Designing a nanobody against a DUF4242 protein

This site on the DUF4242 domain-containing protein of Ramlibacter tataouinensis mixes greasy side chains with charges of both signs, spread over helices and loops. A binder has to cover the nonpolar surface without burying a charge that has no partner.

Target sequence: MALFVIEREFAEQLELTADSVRLVSKINAETGVHWLFSFLSADKKKTYCLYEAPNAEAIREAARRANVPADVIVEVSEFRPESLV

Starting nanobody: EVQLQESGGGLVQAGGSLRLSCAASGRILEYLRRGWFRQAPGKEREFVAEINGADGSTYYADSVKGRFTISRDNAKNTVYLQMNSLKPEDTAVYYCAASLIFRRRYKYWGQGTQVTVSS

Co-folded model of the target and the binder:
Amino acid sequence: MALFVIEREFAEQLELTADSVRLVSKINAETGVHWLFSFLSADKKKTYCLYEAPNAEAIREAARRANVPADVIVEVSEFRPESLV
Amino acid sequence: EVQLQESGGGLVQAGGSLRLSCAASGRILEYLRRGWFRQAPGKEREFVAEINGADGSTYYADSVKGRFTISRDNAKNTVYLQMNSLKPEDTAVYYCAASLIFRRRYKYWGQGTQVTVSS
Repeated sequence: MALFVIEREFAEQLELTADSVRLVSKINAETGVHWLFSFLSADKKKTYCLYEAPNAEAIREAARRANVPADVIVEVSEFRPESLV
Repeated sequence: EVQLQESGGGLVQAGGSLRLSCAASGRILEYLRRGWFRQAPGKEREFVAEINGADGSTYYADSVKGRFTISRDNAKNTVYLQMNSLKPEDTAVYYCAASLIFRRRYKYWGQGTQVTVSS
């Protein structure tokens, strides 16, 4: 399992609902990925999502099933400024 | 892209039953909601029934509660509308529809199937 940041640009503003989150969680469980959290842009048209996944292809499959963009997928690691002093 | 295709419409006498089907084609396997709407001549399209993709819960217009049942077969990517105890006022073109995750608005619509209930 590795960490990924996914940039998603939507054609219209997102309507965040509990039902949508539950369905995404079901799809994620079926495709072997784990949604940690997201940042939503102020205009509600772009997300930056943090996921745990075995690879980018699992993330693309989850996105395809959910019909959400996966425009950029970057494998990342966390670092914190206090850890570097 | 997604295409929705209704089938099962026709002519039926009052008190009878029909079962409508809505097959979805394309790459999208999961929808937030699948629903049925109807439009009688000279009237606005009205909501009939809906099934939630997340938990399978169902909702019905008051005019059809107890008579109509929406269901789904996820393996076939198909939803059904079982219509029992049909009345002449159920005569309409019936449309199936689907909405996407993170969207309440129904985005995809079928071409419609005619249901005619004679008395």

Numbering runs sequentially along each chain and follows no antibody scheme. All structures and effects on binding here are computed predictions, not measurements. Each step makes one or more replacements in the working design, the best so far, and is compared with it.

1. Binder I28, in CDR1, rests against target N67. What is the net effect on binding of I to D at position 28? A large predicted loss, and the replacement is dropped. The model cannot place the binder reliably, so no new contacts explain the result.

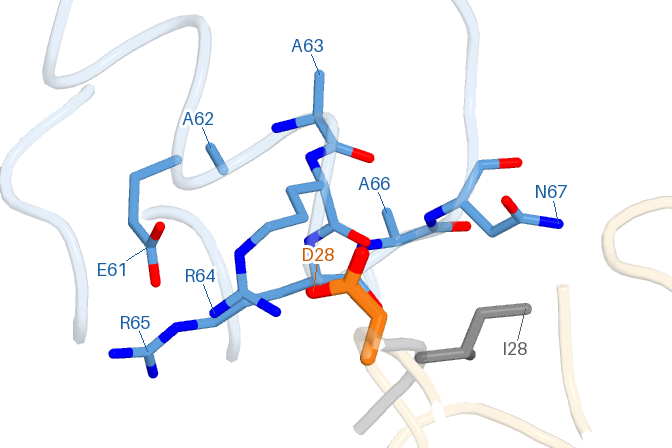
I to D at position 28, overlaid on the earlier pose near target R65, A66 and N67, with the old side chain gray, the new one orange and the target blue. Throughout, dashed lines are the polar contacts of just the one model drawn; the discussion ignores those that don't recur across predictions.

2. Binder G53, in CDR2, grazes target L23. Binder F102, in CDR3, lies against target L14, L16, S20 and V24, and its backbone hydrogen-bonds to E15 and S20. How do G to T at position 53 and F to K at position 102 look together? Very poor: predicted binding falls steeply, and no dependable pose emerges. Putting a charge among nonpolar residues is a plausible cause, though the replacements are not tested separately.

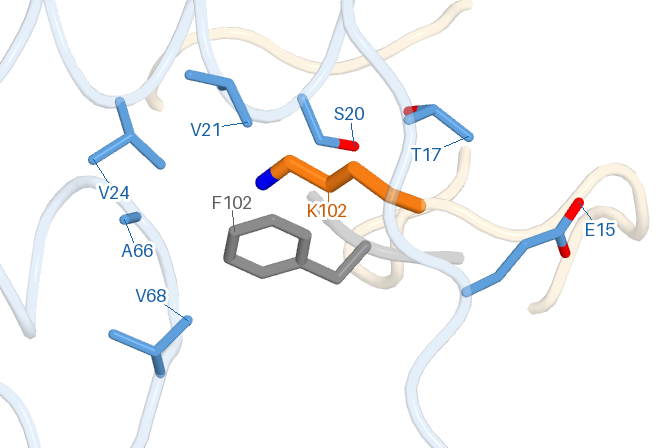
F to K at position 102, overlaid on the earlier pose near target E15, S20, V24 and V68.

3. Binder I28 still touches target N67, while binder R105, in CDR3, forms a salt bridge with target E12. Is binding better after I to D at position 28 plus R to S at position 105, or not? Better, the model predicts, and both enter the working design. The pose shifts. D28 meets target L23 and pairs with the positive K26 and R65, while S105 hydrogen-bonds to target E12 through backbone and side chain. Binder Y31 gains contact with target D19 and R22. Since D28 alone fails, the smaller residue at 105 may permit a pose in which the acid finds partners. S105 is never tried alone.

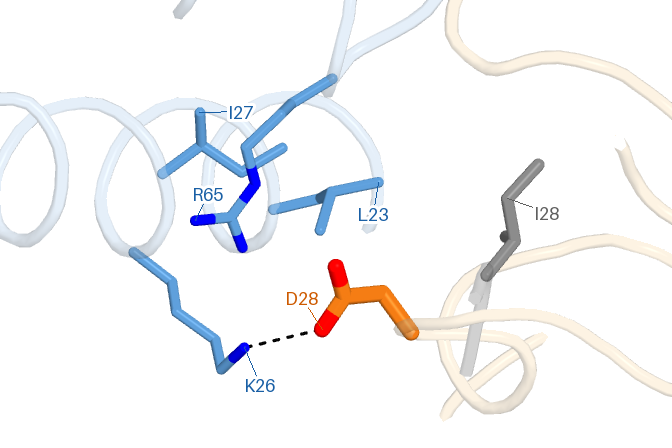
I to D at position 28, with the old binder overlaid on the new pose, beside target L23, K26, I27 and R65.

4. Binder D55, in CDR2, now only brushes target D19, and binder S105 hydrogen-bonds to target E12. Is there any binding benefit from D to R at position 55 with S to H at position 105? None; the pair is a severe predicted liability and yields no trustworthy pose. Histidine may be too bulky beside E12, but R55 could also be responsible.

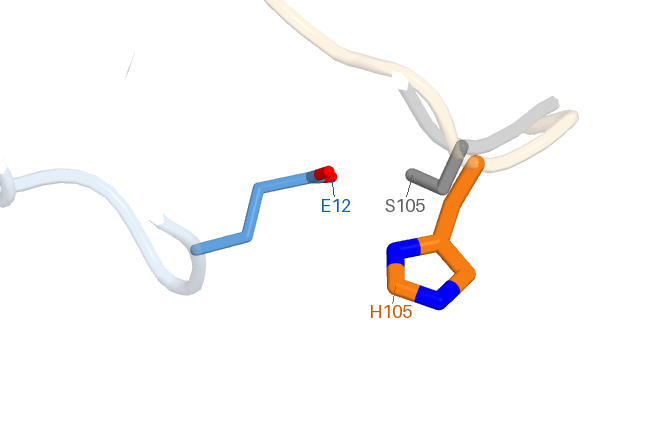
S to H at position 105, beside target E12.

5. Binder S57, in CDR2, has no lasting contact with the target. What does S to I at position 57 do to binding overall? It brings a large computed loss, with the binder's placement left uncertain. The contacts offer no explanation, but even a position outside the interface can evidently matter.

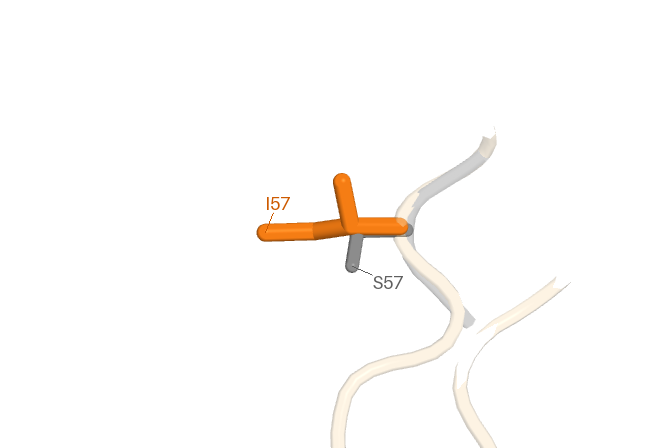
S to I at position 57, overlaid on the earlier pose, with no target residue close enough to draw.

6. Binder Y31, in CDR1, lies across target D19, R22 and L23 on a helix. How does Y to H at position 31 look for binding? Very poor: modelled binding deteriorates sharply, and the pose becomes unreliable. A smaller, more polar ring probably covers the leucine and the arginine's carbon chain less well.

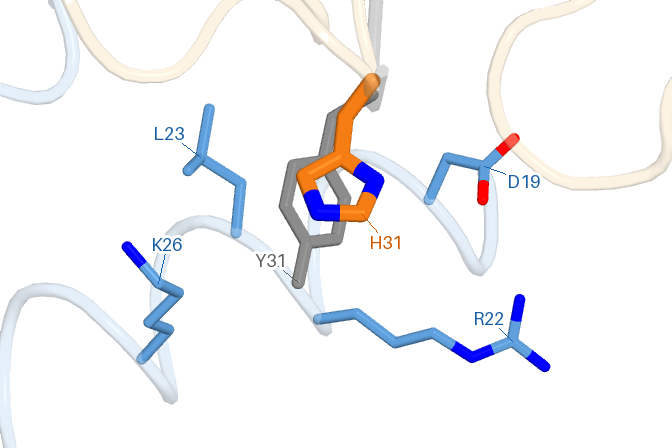
Y to H at position 31, overlaid on the earlier pose beside target D19, R22, L23 and K26.

7. Binder D55 sits at the fringe of the interface, just reaching target D19. Is binding better after D to G at position 55? Yes, it is predicted to improve, and G55 joins the working design. Contact with D19 remains marginal. Removing an acid from near another acid may ease repulsion, or glycine may let the loop turn more comfortably.

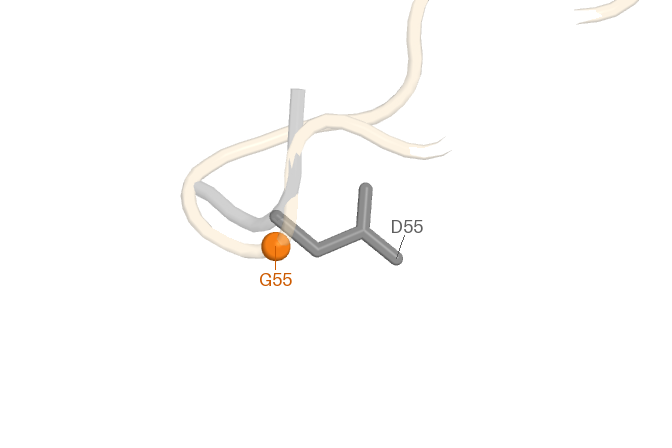
D to G at position 55, with no target residue close enough to draw.

8. In CDR3, binder I101 nestles against target S20, L23, A66 and V68. Binder R104 forms a salt bridge with target E15 and a backbone hydrogen bond to E12. Any benefit from I to L at position 101 with R to Y at position 104? None: expected binding is far weaker, and the model settles on no pose. Tyrosine cannot supply the salt bridge, and leucine branches differently from isoleucine, so either could contribute.

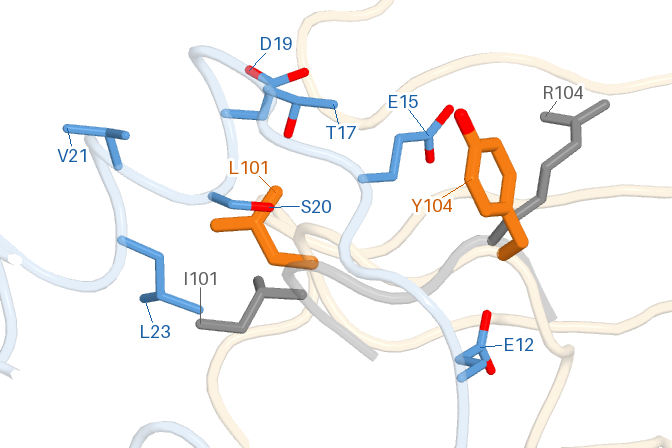
I to L at position 101 and R to Y at position 104, overlaid on the earlier pose near target E12, E15, S20 and L23.

9. Binder G56, in CDR2, makes no consistent contact with the target. What is the net effect of G to S at position 56? A predicted gain in binding, so S56 is carried forward. It makes no consistent contact either. Elsewhere, binder R27 loses both an unfavorable closeness to target K26 and a salt bridge with target E30. The benefit may be indirect, perhaps through loop shape, but the contacts do not settle it.

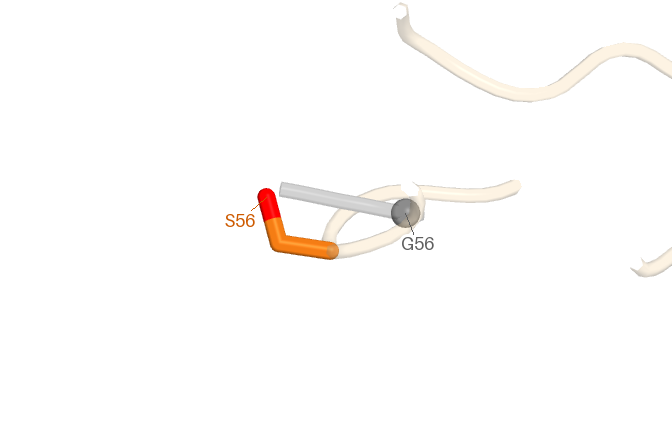
G to S at position 56, with no target residue close enough to draw.

10. Binder R33, in CDR1, pairs with target E15, and the backbone of binder A54, in CDR2, hydrogen-bonds to target D19. How do R to Y at position 33 and A to G at position 54 look? Very poor, with a steep computed decline in binding and no credible pose. Losing the charge pair may hurt, as may loosening the loop that holds D19; this step cannot tell them apart.

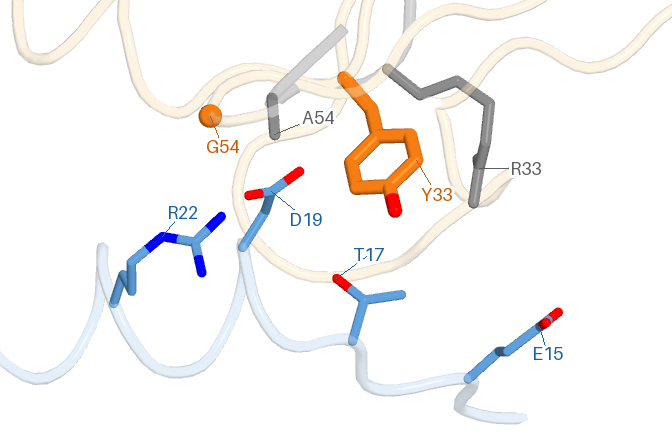
R to Y at position 33 and A to G at position 54, near target E15, T17, D19 and R22.

11. Binder R103, in CDR3, lies against target F10 and E12 and hydrogen-bonds to the backbone of target N67. Is binding better after R to K at position 103, or not? It is not; the prediction is far worse. Lysine keeps the contact with E12 but loses F10 and N67. Since the charge is the same, arginine's reach and its flat, hydrogen-bonding tip probably matter here.

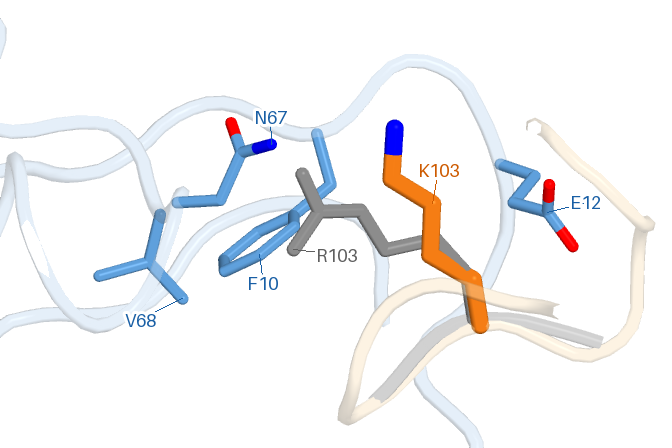
R to K at position 103, beside target F10, E12, N67 and V68.

12. Binder R27, in CDR1, touches target R65, bringing positive charges together. Any binding benefit from R to N at position 27? No predicted benefit and no real harm, so the working design keeps R27. Asparagine has no persistent target contact. Relief from repulsion may offset the lost packing, or both may matter little.

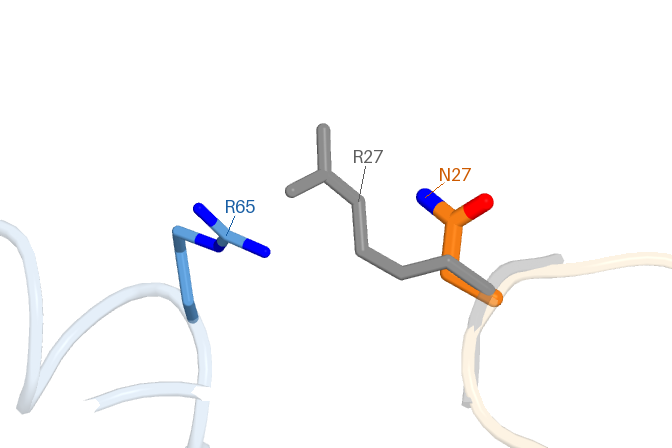
R to N at position 27, near target R65.

13. Binder A54 offers its backbone to target D19, while binder R103 spans target F10, E12 and N67. What is the net effect of A to Y at position 54 with R to G at position 103? A large loss in modelled binding, with no reliable placement. Removing the arginine side chain is a likely cause, given step 11, though tyrosine may also crowd CDR2.

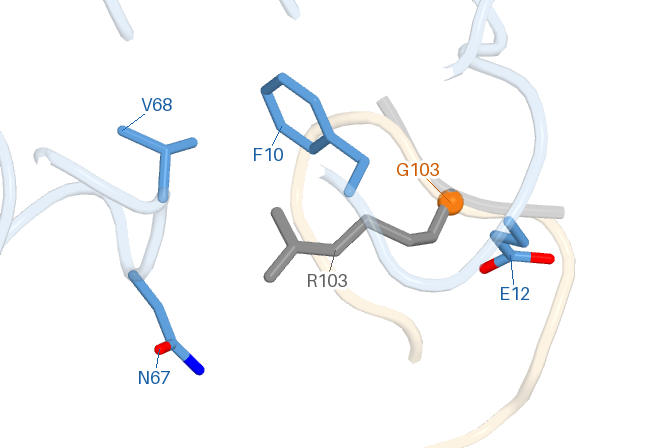
R to G at position 103, near target F10, E12, N67 and V68.

14. In the working design, binder Y31 now rests on target R22, L23 and K26. How does Y to W at position 31 look? Poor; predicted binding deteriorates. Tryptophan touches target D19, R22 and L23 but no longer K26. Binder D28 leaves target L23 and approaches the like-charged target E30, and binder F102 loses target L14. The larger ring seems to disturb the fit of other binder residues.

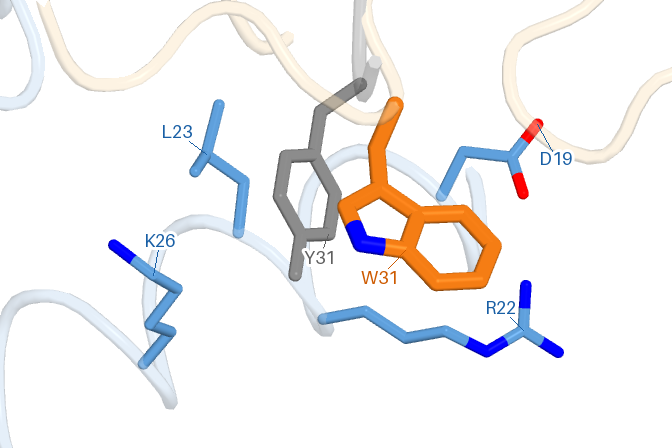
Y to W at position 31, beside target D19, R22, L23 and K26.

15. Binder Y31 meets target R22, L23 and K26 with a side chain that ends in a hydroxyl. Is binding better after Y to F at position 31? Not better: the prediction is about unchanged, and Y31 stays. Phenylalanine touches the same residues, suggesting that the six-membered ring does the work and the hydroxyl adds little.

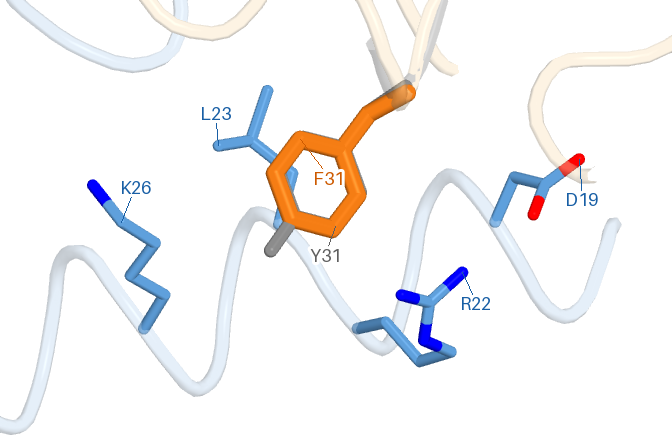
Y to F at position 31, beside target D19, R22, L23 and K26.

16. Binder Y31 covers target L23 and the neighboring R22 and K26. Any benefit from Y to N at position 31? None; it is a predicted liability. Asparagine touches target D19 and L23 but loses R22 and K26. Binder E30 gains a salt bridge with target K26, while binder D28 nears the acidic target E30. A short polar side chain apparently cannot replace the ring's broad surface.

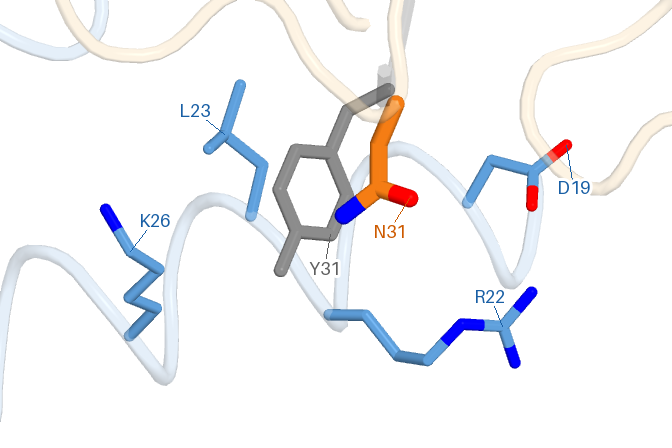
Y to N at position 31, beside target D19, R22, L23 and K26.

17. Binder F102 sits among target L14, L16, S20, V24 and V68, with backbone hydrogen bonds to E15 and S20. What is the net effect of F to W at position 102? A large predicted loss in binding. Tryptophan keeps target L14, V68 and the bond to E15, but leaves L16, S20 and V24 for F10, E12 and the backbone of N67. Binder R33 also loses target E15, and binder A54 loses target D19. The pocket is probably too small for the double ring.

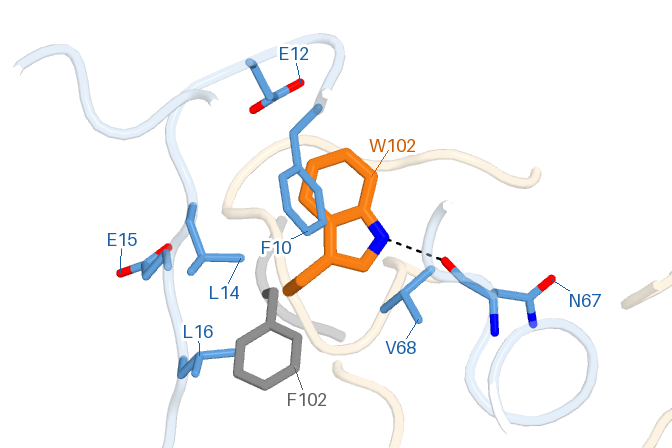
F to W at position 102, among target F10, E12, L14, E15, L16, N67 and V68.

The best design overall is the one from step 9, carrying D28, G55, S56 and S105. Its interface is modelled with confidence, and its predicted binding is far better than that of the starting nanobody.

Final sequence: EVQLQESGGGLVQAGGSLRLSCAASGRDLEYLRRGWFRQAPGKEREFVAEINGAGSSTYYADSVKGRFTISRDNAKNTVYLQMNSLKPEDTAVYYCAASLIFRRSYKYWGQGTQVTVSS

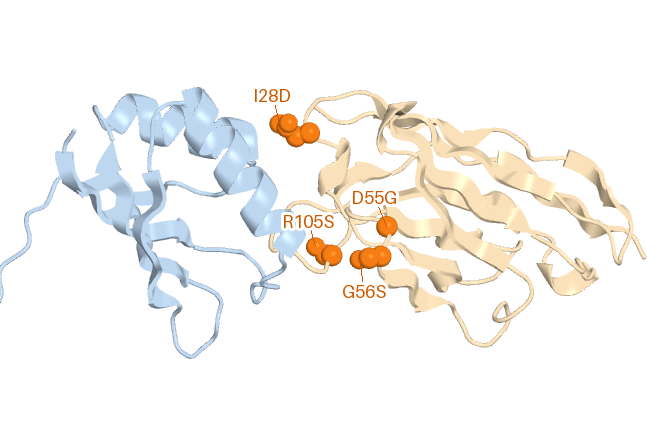
The final complex, with the target pale blue, the binder pale orange and side chains that differ from the start as orange spheres.

The predictions favor a nonpolar core supplied by CDR3: binder F102 among target L14, L16, V24 and V68, with binder I101 against target L23. Binder position 103 needs arginine to reach target F10 and the N67 backbone, and position 31 needs tyrosine or phenylalanine over target R22, L23 and K26.

Around that core, the favored design matches the target's polar groups. Binder D28 pairs with target K26 and R65, an advantage seen only alongside the small S105 at target E12. Binder R33 and R104 pair with target E15, and the backbone of binder G53 and A54 holds target D19, although none of these residues is tested alone. G55 and S56 help with little or no direct contact.

The predictions argue against tryptophan at binder positions 31 and 102, histidine or asparagine at 31, lysine at 103, isoleucine at 57, and D28 while R105 remains. At positions 31, 102 and 103, this target appears to want a particular shape, and a shared charge or aromatic character is not enough.